Sequence variants of a minibinder against a DUF6950 domain-containing protein

The target was a DUF6950 domain-containing protein from Alphaproteobacteria.

Target sequence: MTINRDIPALLHWIAAHRFQPHSWGRGGCCVSYALGGVHAQTGIDHLADLPVWSTRAEALAVARQLGGLTVALDARLVPIAPALAQRGDIAGLADRAFGVRLMIVEGELLSGPGELRQERLPRSAMVRAWSALPAGEPASE

Starting binder sequence: QDYEKMFSKEGLKIYRIFTRLIYTGDKDEKIFDEALNMLVKYEKGFSKEAVKVLDDLLDLFFEMYYA

All structures, and all judgments of whether a mutation strengthened, weakened or preserved binding, were computed rather than measured.

(1) The first candidate combined L39→F in binder helix 2 with E63→D in helix 3, and was predicted to improve binding over the starting design. F39 packed against target A57, as leucine had, while D63 formed a salt bridge with target R96, which glutamate had only grazed. Binder D55 also gained a salt bridge to target R56, and binder L58 came into contact with target L60. The two contributions could not be separated, and both mutations were carried forward in the running best.

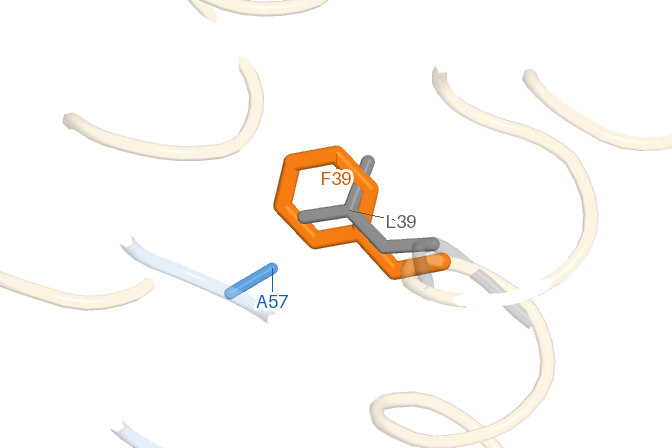
The L39→F site beside target A57, with the old side chain in gray, the new one in orange and the target residue in blue. The close-ups each come from a single predicted structure, whose polar contacts are dashed; the text follows the consensus of the predictions, so the two can differ.

(2) Together, D33→E and F39→W in helix 2 made the modelled interaction weaker. E33 preserved the salt bridge to target R64 and added packing against it, and W39 still rested on target A57. These contacts did not explain the decline, which could not be assigned to either mutation. Neither was kept.

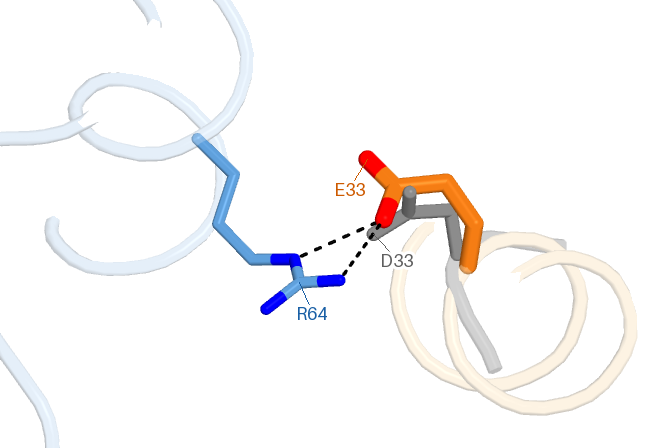
The D33→E mutation, shown with target R64.

(3) D55→E in helix 3 was predicted to be neutral. Aspartate had made a backbone hydrogen bond and a salt bridge with target R56, whereas the longer glutamate simply packed against that residue. The polar contacts thus appeared replaceable, and the running best stayed unchanged.

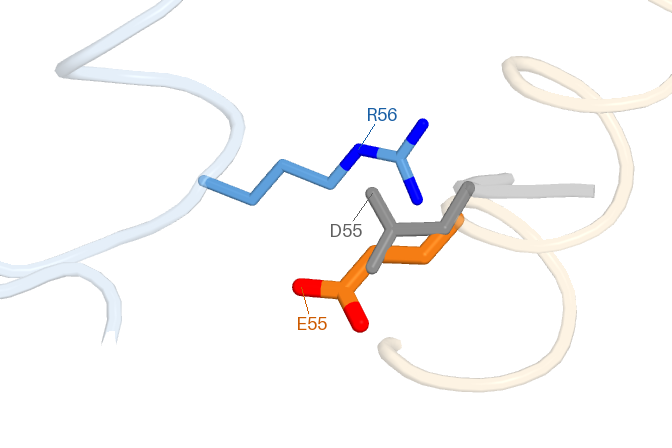
The D55→E mutation beside target R56.

(4) The calculation showed no clear preference for D63→Y in helix 3. Tyrosine exchanged the salt bridge with target R96 for packing on the same arginine. Either the two interactions were of similar value or this position contributed little. D63 was retained.

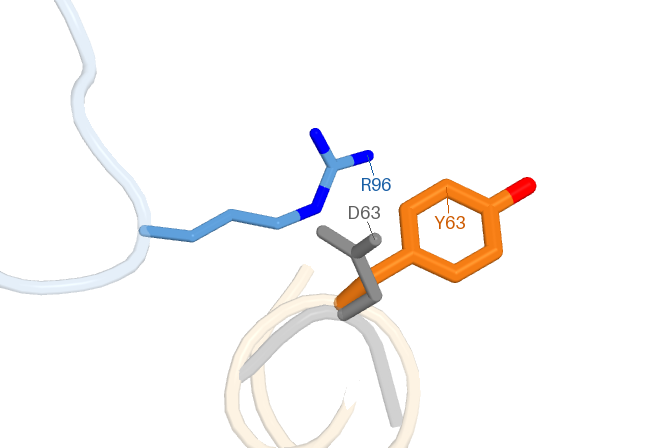
Close-up of D63→Y and target R96.

(5) E43→Q in helix 2 was predicted to impair binding and was not adopted. Glutamate had packed on and hydrogen-bonded to target T55, despite lying near the like charge of target E58. Glutamine kept these contacts and added a hydrogen bond to target E58, so the local chemistry offered no obvious explanation. Elsewhere, however, binder D55 lost its salt bridge to target R56 and binder L58 lost its packing on target L60, which may have contributed.

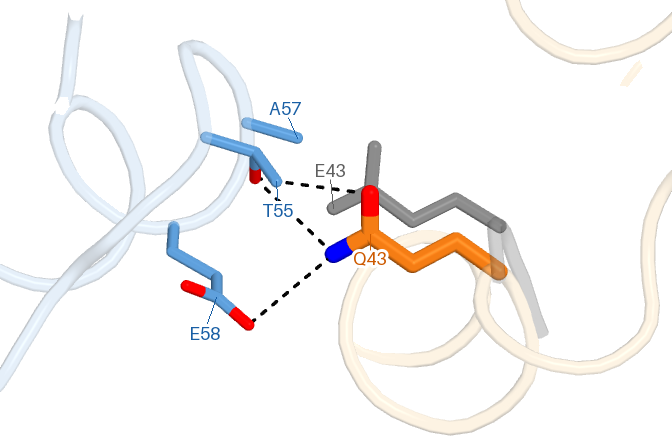
The E43→Q mutation with target T55, A57 and E58.

(6) A candidate carrying E29→Q and V40→L, both in helix 2, was strongly disfavored by the calculation. In the running best, binder E29 formed a salt bridge with target R64, and binder V40 packed against target A57 and E58. The candidate could not be placed reliably on the target, so its contacts were unknown. From this pair alone, the lost charge and the added bulk were both plausible causes. Both mutations were discarded.

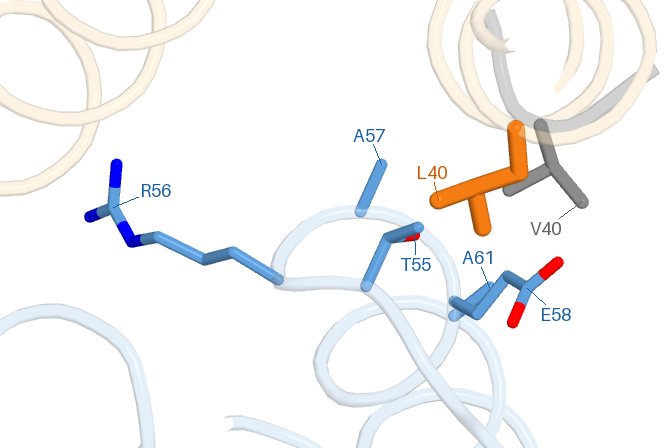
V40→L in the candidate superimposed on the earlier design's pose, with target T55, R56, A57, E58 and A61.

(7) With D59→A in helix 3, the modelled interaction became weaker. Alanine could not form the salt bridge to target R56 and scarcely reached that residue. Binder D55 also lost both its backbone hydrogen bond and its salt bridge to the same arginine. The side chain at binder position 59 may therefore have helped hold target R56 against the helix, and D59 was kept.

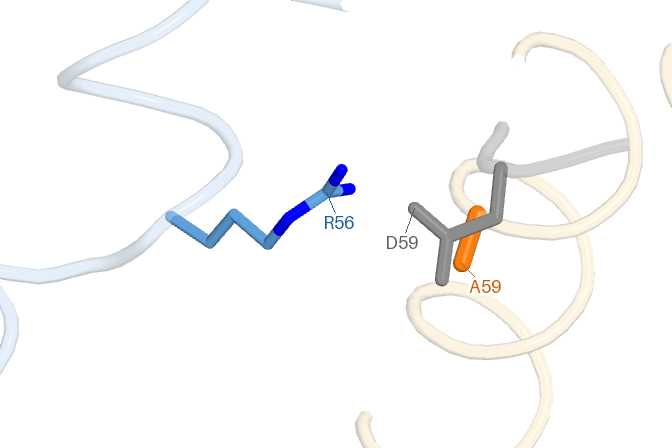
The D59→A mutation next to target R56.

(8) Y66→A, near the end of helix 3, left predicted binding about the same. Alanine still packed against target R96, as tyrosine had, suggesting that the aromatic ring added little there. The mutation was not carried forward.

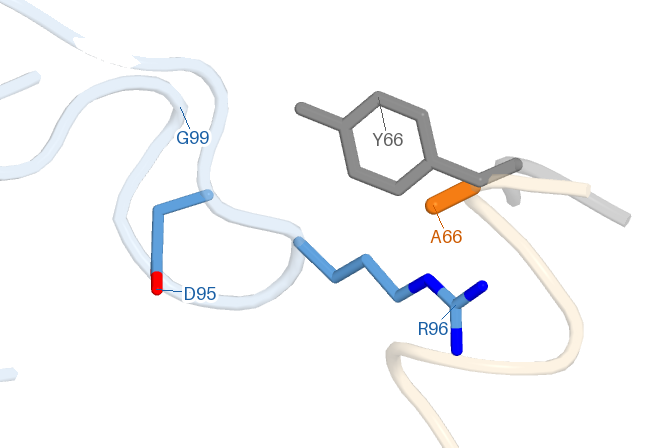
The Y66→A site with target D95, R96 and G99.

(9) On its own, V40→L was predicted to be highly deleterious. Valine's packing on target A57 and E58 gave way to a model with no dependable binding arrangement. Leucine is also hydrophobic but extends farther and branches differently, so a poor fit against the target helix was a reasonable inference. This mutation was sufficient to account for the outcome of candidate 6, although the effect of E29→Q remained unknown. V40 was retained.

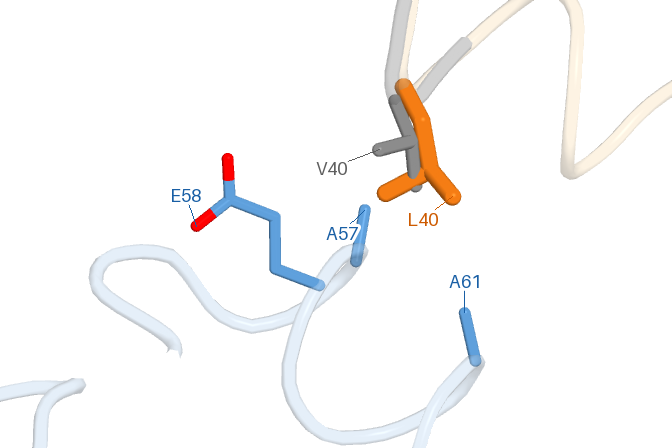
The V40→L mutation with target A57, E58 and A61.

(10) Pairing A50→Q with D55→E in helix 3 was predicted to be neutral. Neither alanine nor glutamine at binder position 50 made a consistent contact with the target. E55 gave up aspartate's hydrogen bond and salt bridge with target R56 and only brushed that residue, again suggesting that these contacts were dispensable. The running best did not change.

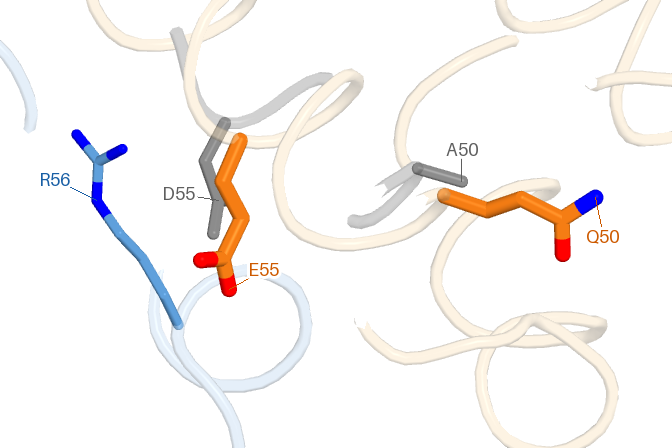
Close-up of the D55→E and A50→Q candidate, with target R56.

(11) V40→K made the modelled interaction much weaker and was rejected. Lysine kept the packing on target A57 and E58 and extended it to target A61, while binder L58 lost contact with target L60. No salt bridge formed with the acidic target E58. Taken with the leucine result, this suggested that the site suited a compact side chain and accommodated longer ones poorly, whether charged or not.

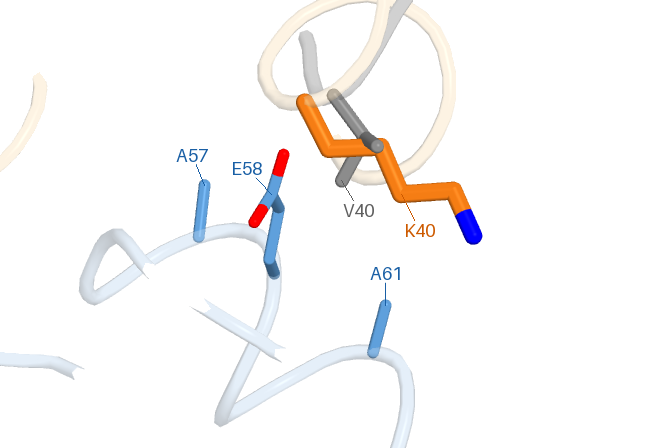
The V40→K mutation facing target A57, E58 and A61.

(12) D63→H was neither favored nor disfavored by the calculation. Histidine made only marginal contact with target R96 in place of the salt bridge. As with tyrosine, losing that bridge had little apparent cost. This hinted that F39 mattered more in candidate 1, though L39→F was not examined alone. D63 stayed in the running best.

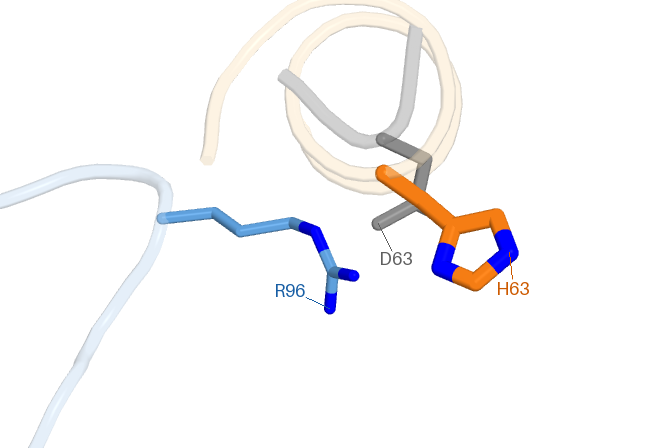
The D63→H mutation beside target R96.

(13) Predicted binding was essentially unchanged by D59→I, which was not adopted. Isoleucine replaced the salt bridge to target R56 with packing, and binder D55 gained packing on that arginine while losing its backbone hydrogen bond. The contrast with alanine suggested that binder position 59 needed to engage target R56 but could do so without a charge, since arginine also offers a sizeable surface for packing.

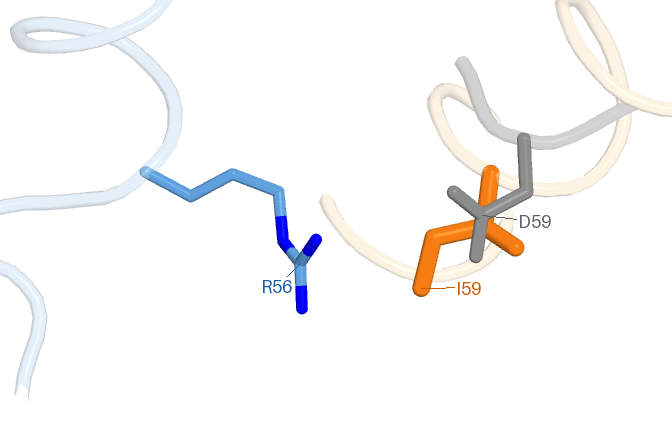
Close-up of D59→I and target R56.

(14) Y66→R was predicted to have no appreciable effect on binding. Arginine maintained the packing on target R96 and added a hydrogen bond to the backbone of target D95. The new bond may have been worth little at the end of the helix, or may have been offset by bringing two positive charges together. The running best was kept.

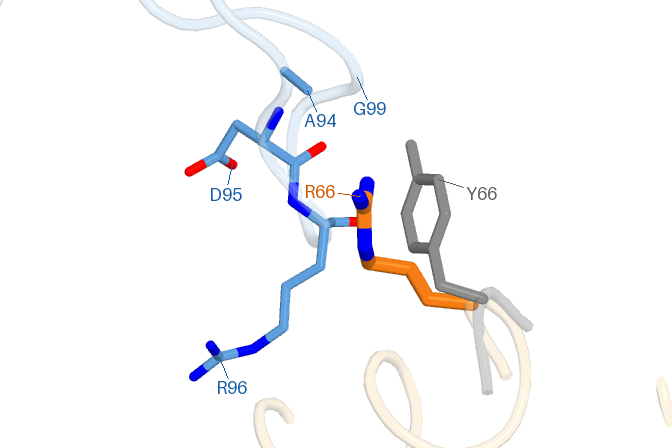
The Y66→R mutation with target A94, D95, R96 and G99.

(15) The charge reversal E43→R was predicted to impair binding severely. Arginine still packed on target T55 but lost the hydrogen bond, and it formed no salt bridge with nearby target E58. In addition, binder D55 lost its salt bridge to target R56, and binder F62 no longer packed on target R96. Glutamate's fit at this site apparently outweighed any benefit from relieving the like-charge pairing, and E43 was retained.

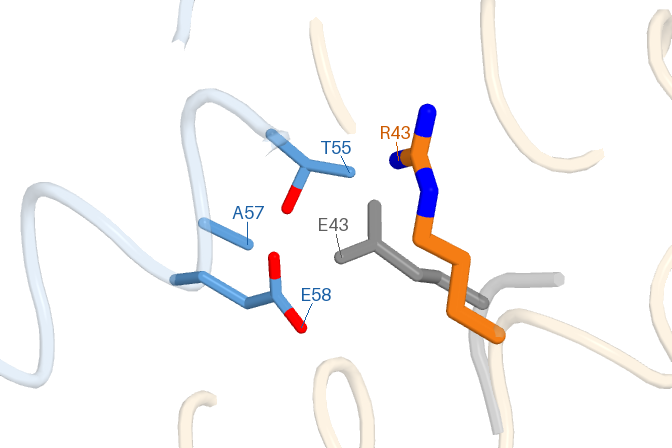
The E43→R site with target T55, A57 and E58.

(16) The calculation strongly disfavored E43→K, which was set aside. Whereas glutamate had hydrogen-bonded to and packed on target T55, the lysine candidate yielded no trustworthy placement from which to read contacts. Across the three replacements, removing the negative charge was unfavorable and reversing it was much more so, suggesting a preference for an acidic residue here.

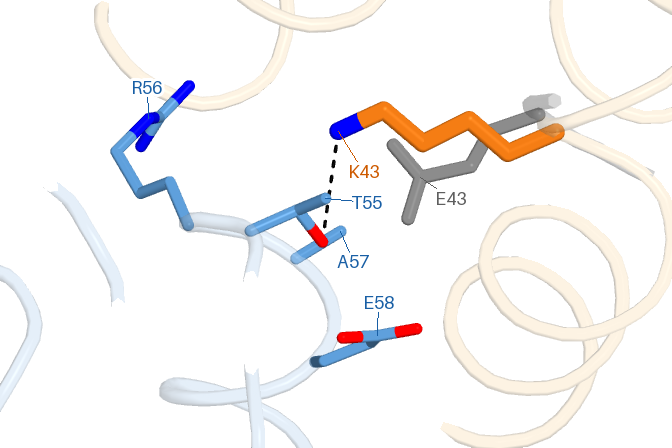
The E43→K mutation, shown with target T55, R56, A57 and E58.

(17) F32→W in helix 2 and Y66→K in helix 3 together made the modelled interaction far weaker. Phenylalanine had packed on target R64, but tryptophan held no stable contact with the target. K66 barely reached target R96, on which tyrosine had packed, and binder L58 lost its contact with target L60. The tolerance of binder position 66 for alanine and arginine made F32→W the likelier cause, but neither mutation was isolated. Both were dropped.

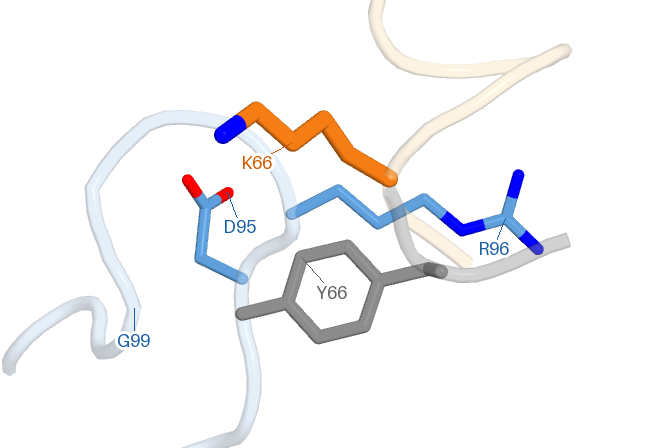
The Y66→K mutation with target D95, R96 and G99.

(18) L58→I in helix 3 was predicted to be beneficial. Isoleucine packed on target L60, as leucine had, while binder F62 ceased to pack on that residue. The β-branched side chain may have fitted this hydrophobic patch more closely, although the contacts alone did not explain the gain. I58 joined F39 and D63 in the running best.

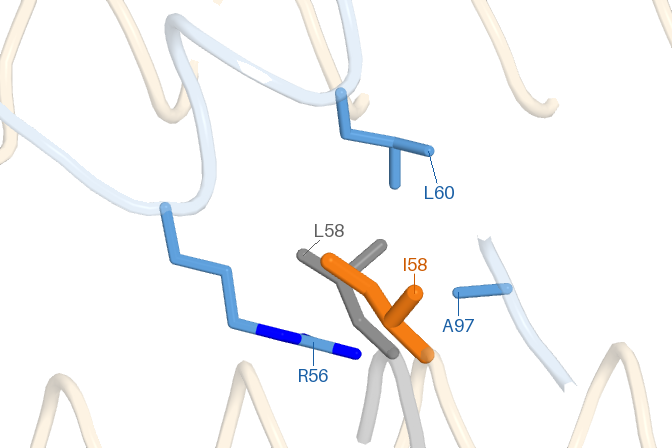
The L58→I mutation among target R56, L60 and A97.

(19) With Y66→N, the modelled interaction became stronger. In the running best, now carrying I58, tyrosine had no persistent target contact. Asparagine touched target R96 only lightly, and binder F62 lost its packing on that arginine. These changes gave no clear reason for the improvement, and smaller size alone was a doubtful explanation because alanine had been neutral in the earlier background. N66 was carried forward.

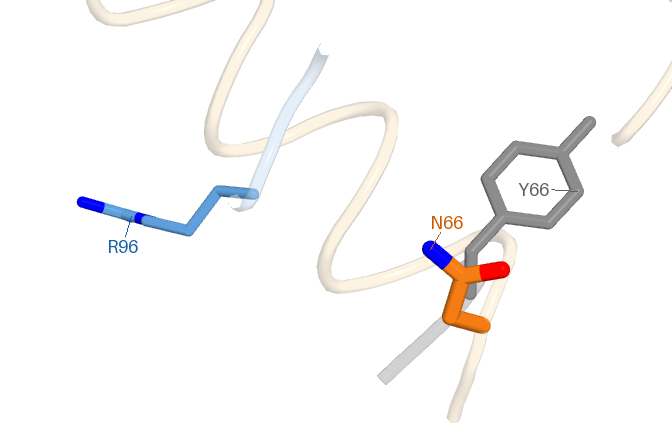
The Y66→N mutation beside target R96.

Candidate 19 was the best design overall, differing from the start by L39→F, L58→I, E63→D and Y66→N. It was strongly favored over the starting design by the calculation, and its interface was predicted with confidence.

Final binder sequence: QDYEKMFSKEGLKIYRIFTRLIYTGDKDEKIFDEALNMFVKYEKGFSKEAVKVLDDLIDLFFDMYNA

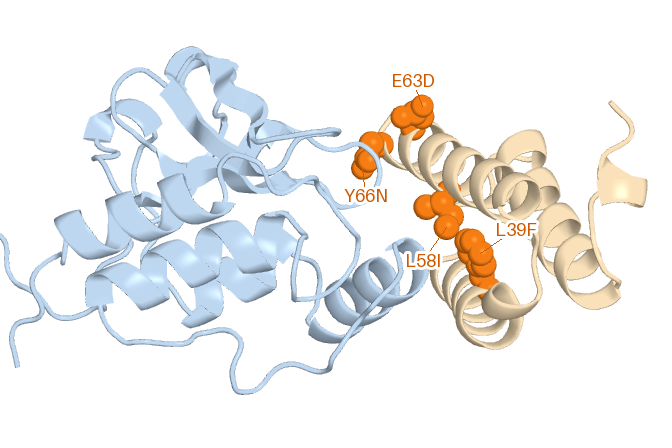
The whole final complex, with the target in pale blue, the binder in pale orange and the side chains that differ from the start as orange spheres.

Overall, the predictions favored a binder that laid hydrophobic side chains against target A57, L60 and A61 and surrounded them with acidic residues. In binder helix 2, L36, F39 and V40 met target A57, with L36 also covering target L60 and A61. The clearest preferences were for compact valine at binder position 40 and for glutamate at position 43, hydrogen-bonded to target T55. Target R64 was held by salt bridges from binder E29 and D33 and by packing from binder F32, although none of these three was varied alone and L36 was never varied.

In binder helix 3, the predictions favored isoleucine at position 58 against target L60, and a side chain at position 59 able to engage target R56 through charge or packing. Binder F62, also never varied, rested on target A97. Binder positions 55 and 63 tolerated the loss of their salt bridges, and asparagine was preferred at position 66 despite making little contact. The changes to avoid, according to the calculation, were leucine or lysine at binder position 40, glutamine and especially basic residues at 43, and alanine at 59. Tryptophan at 32 or 39 was also suspect, though each was seen only alongside another mutation.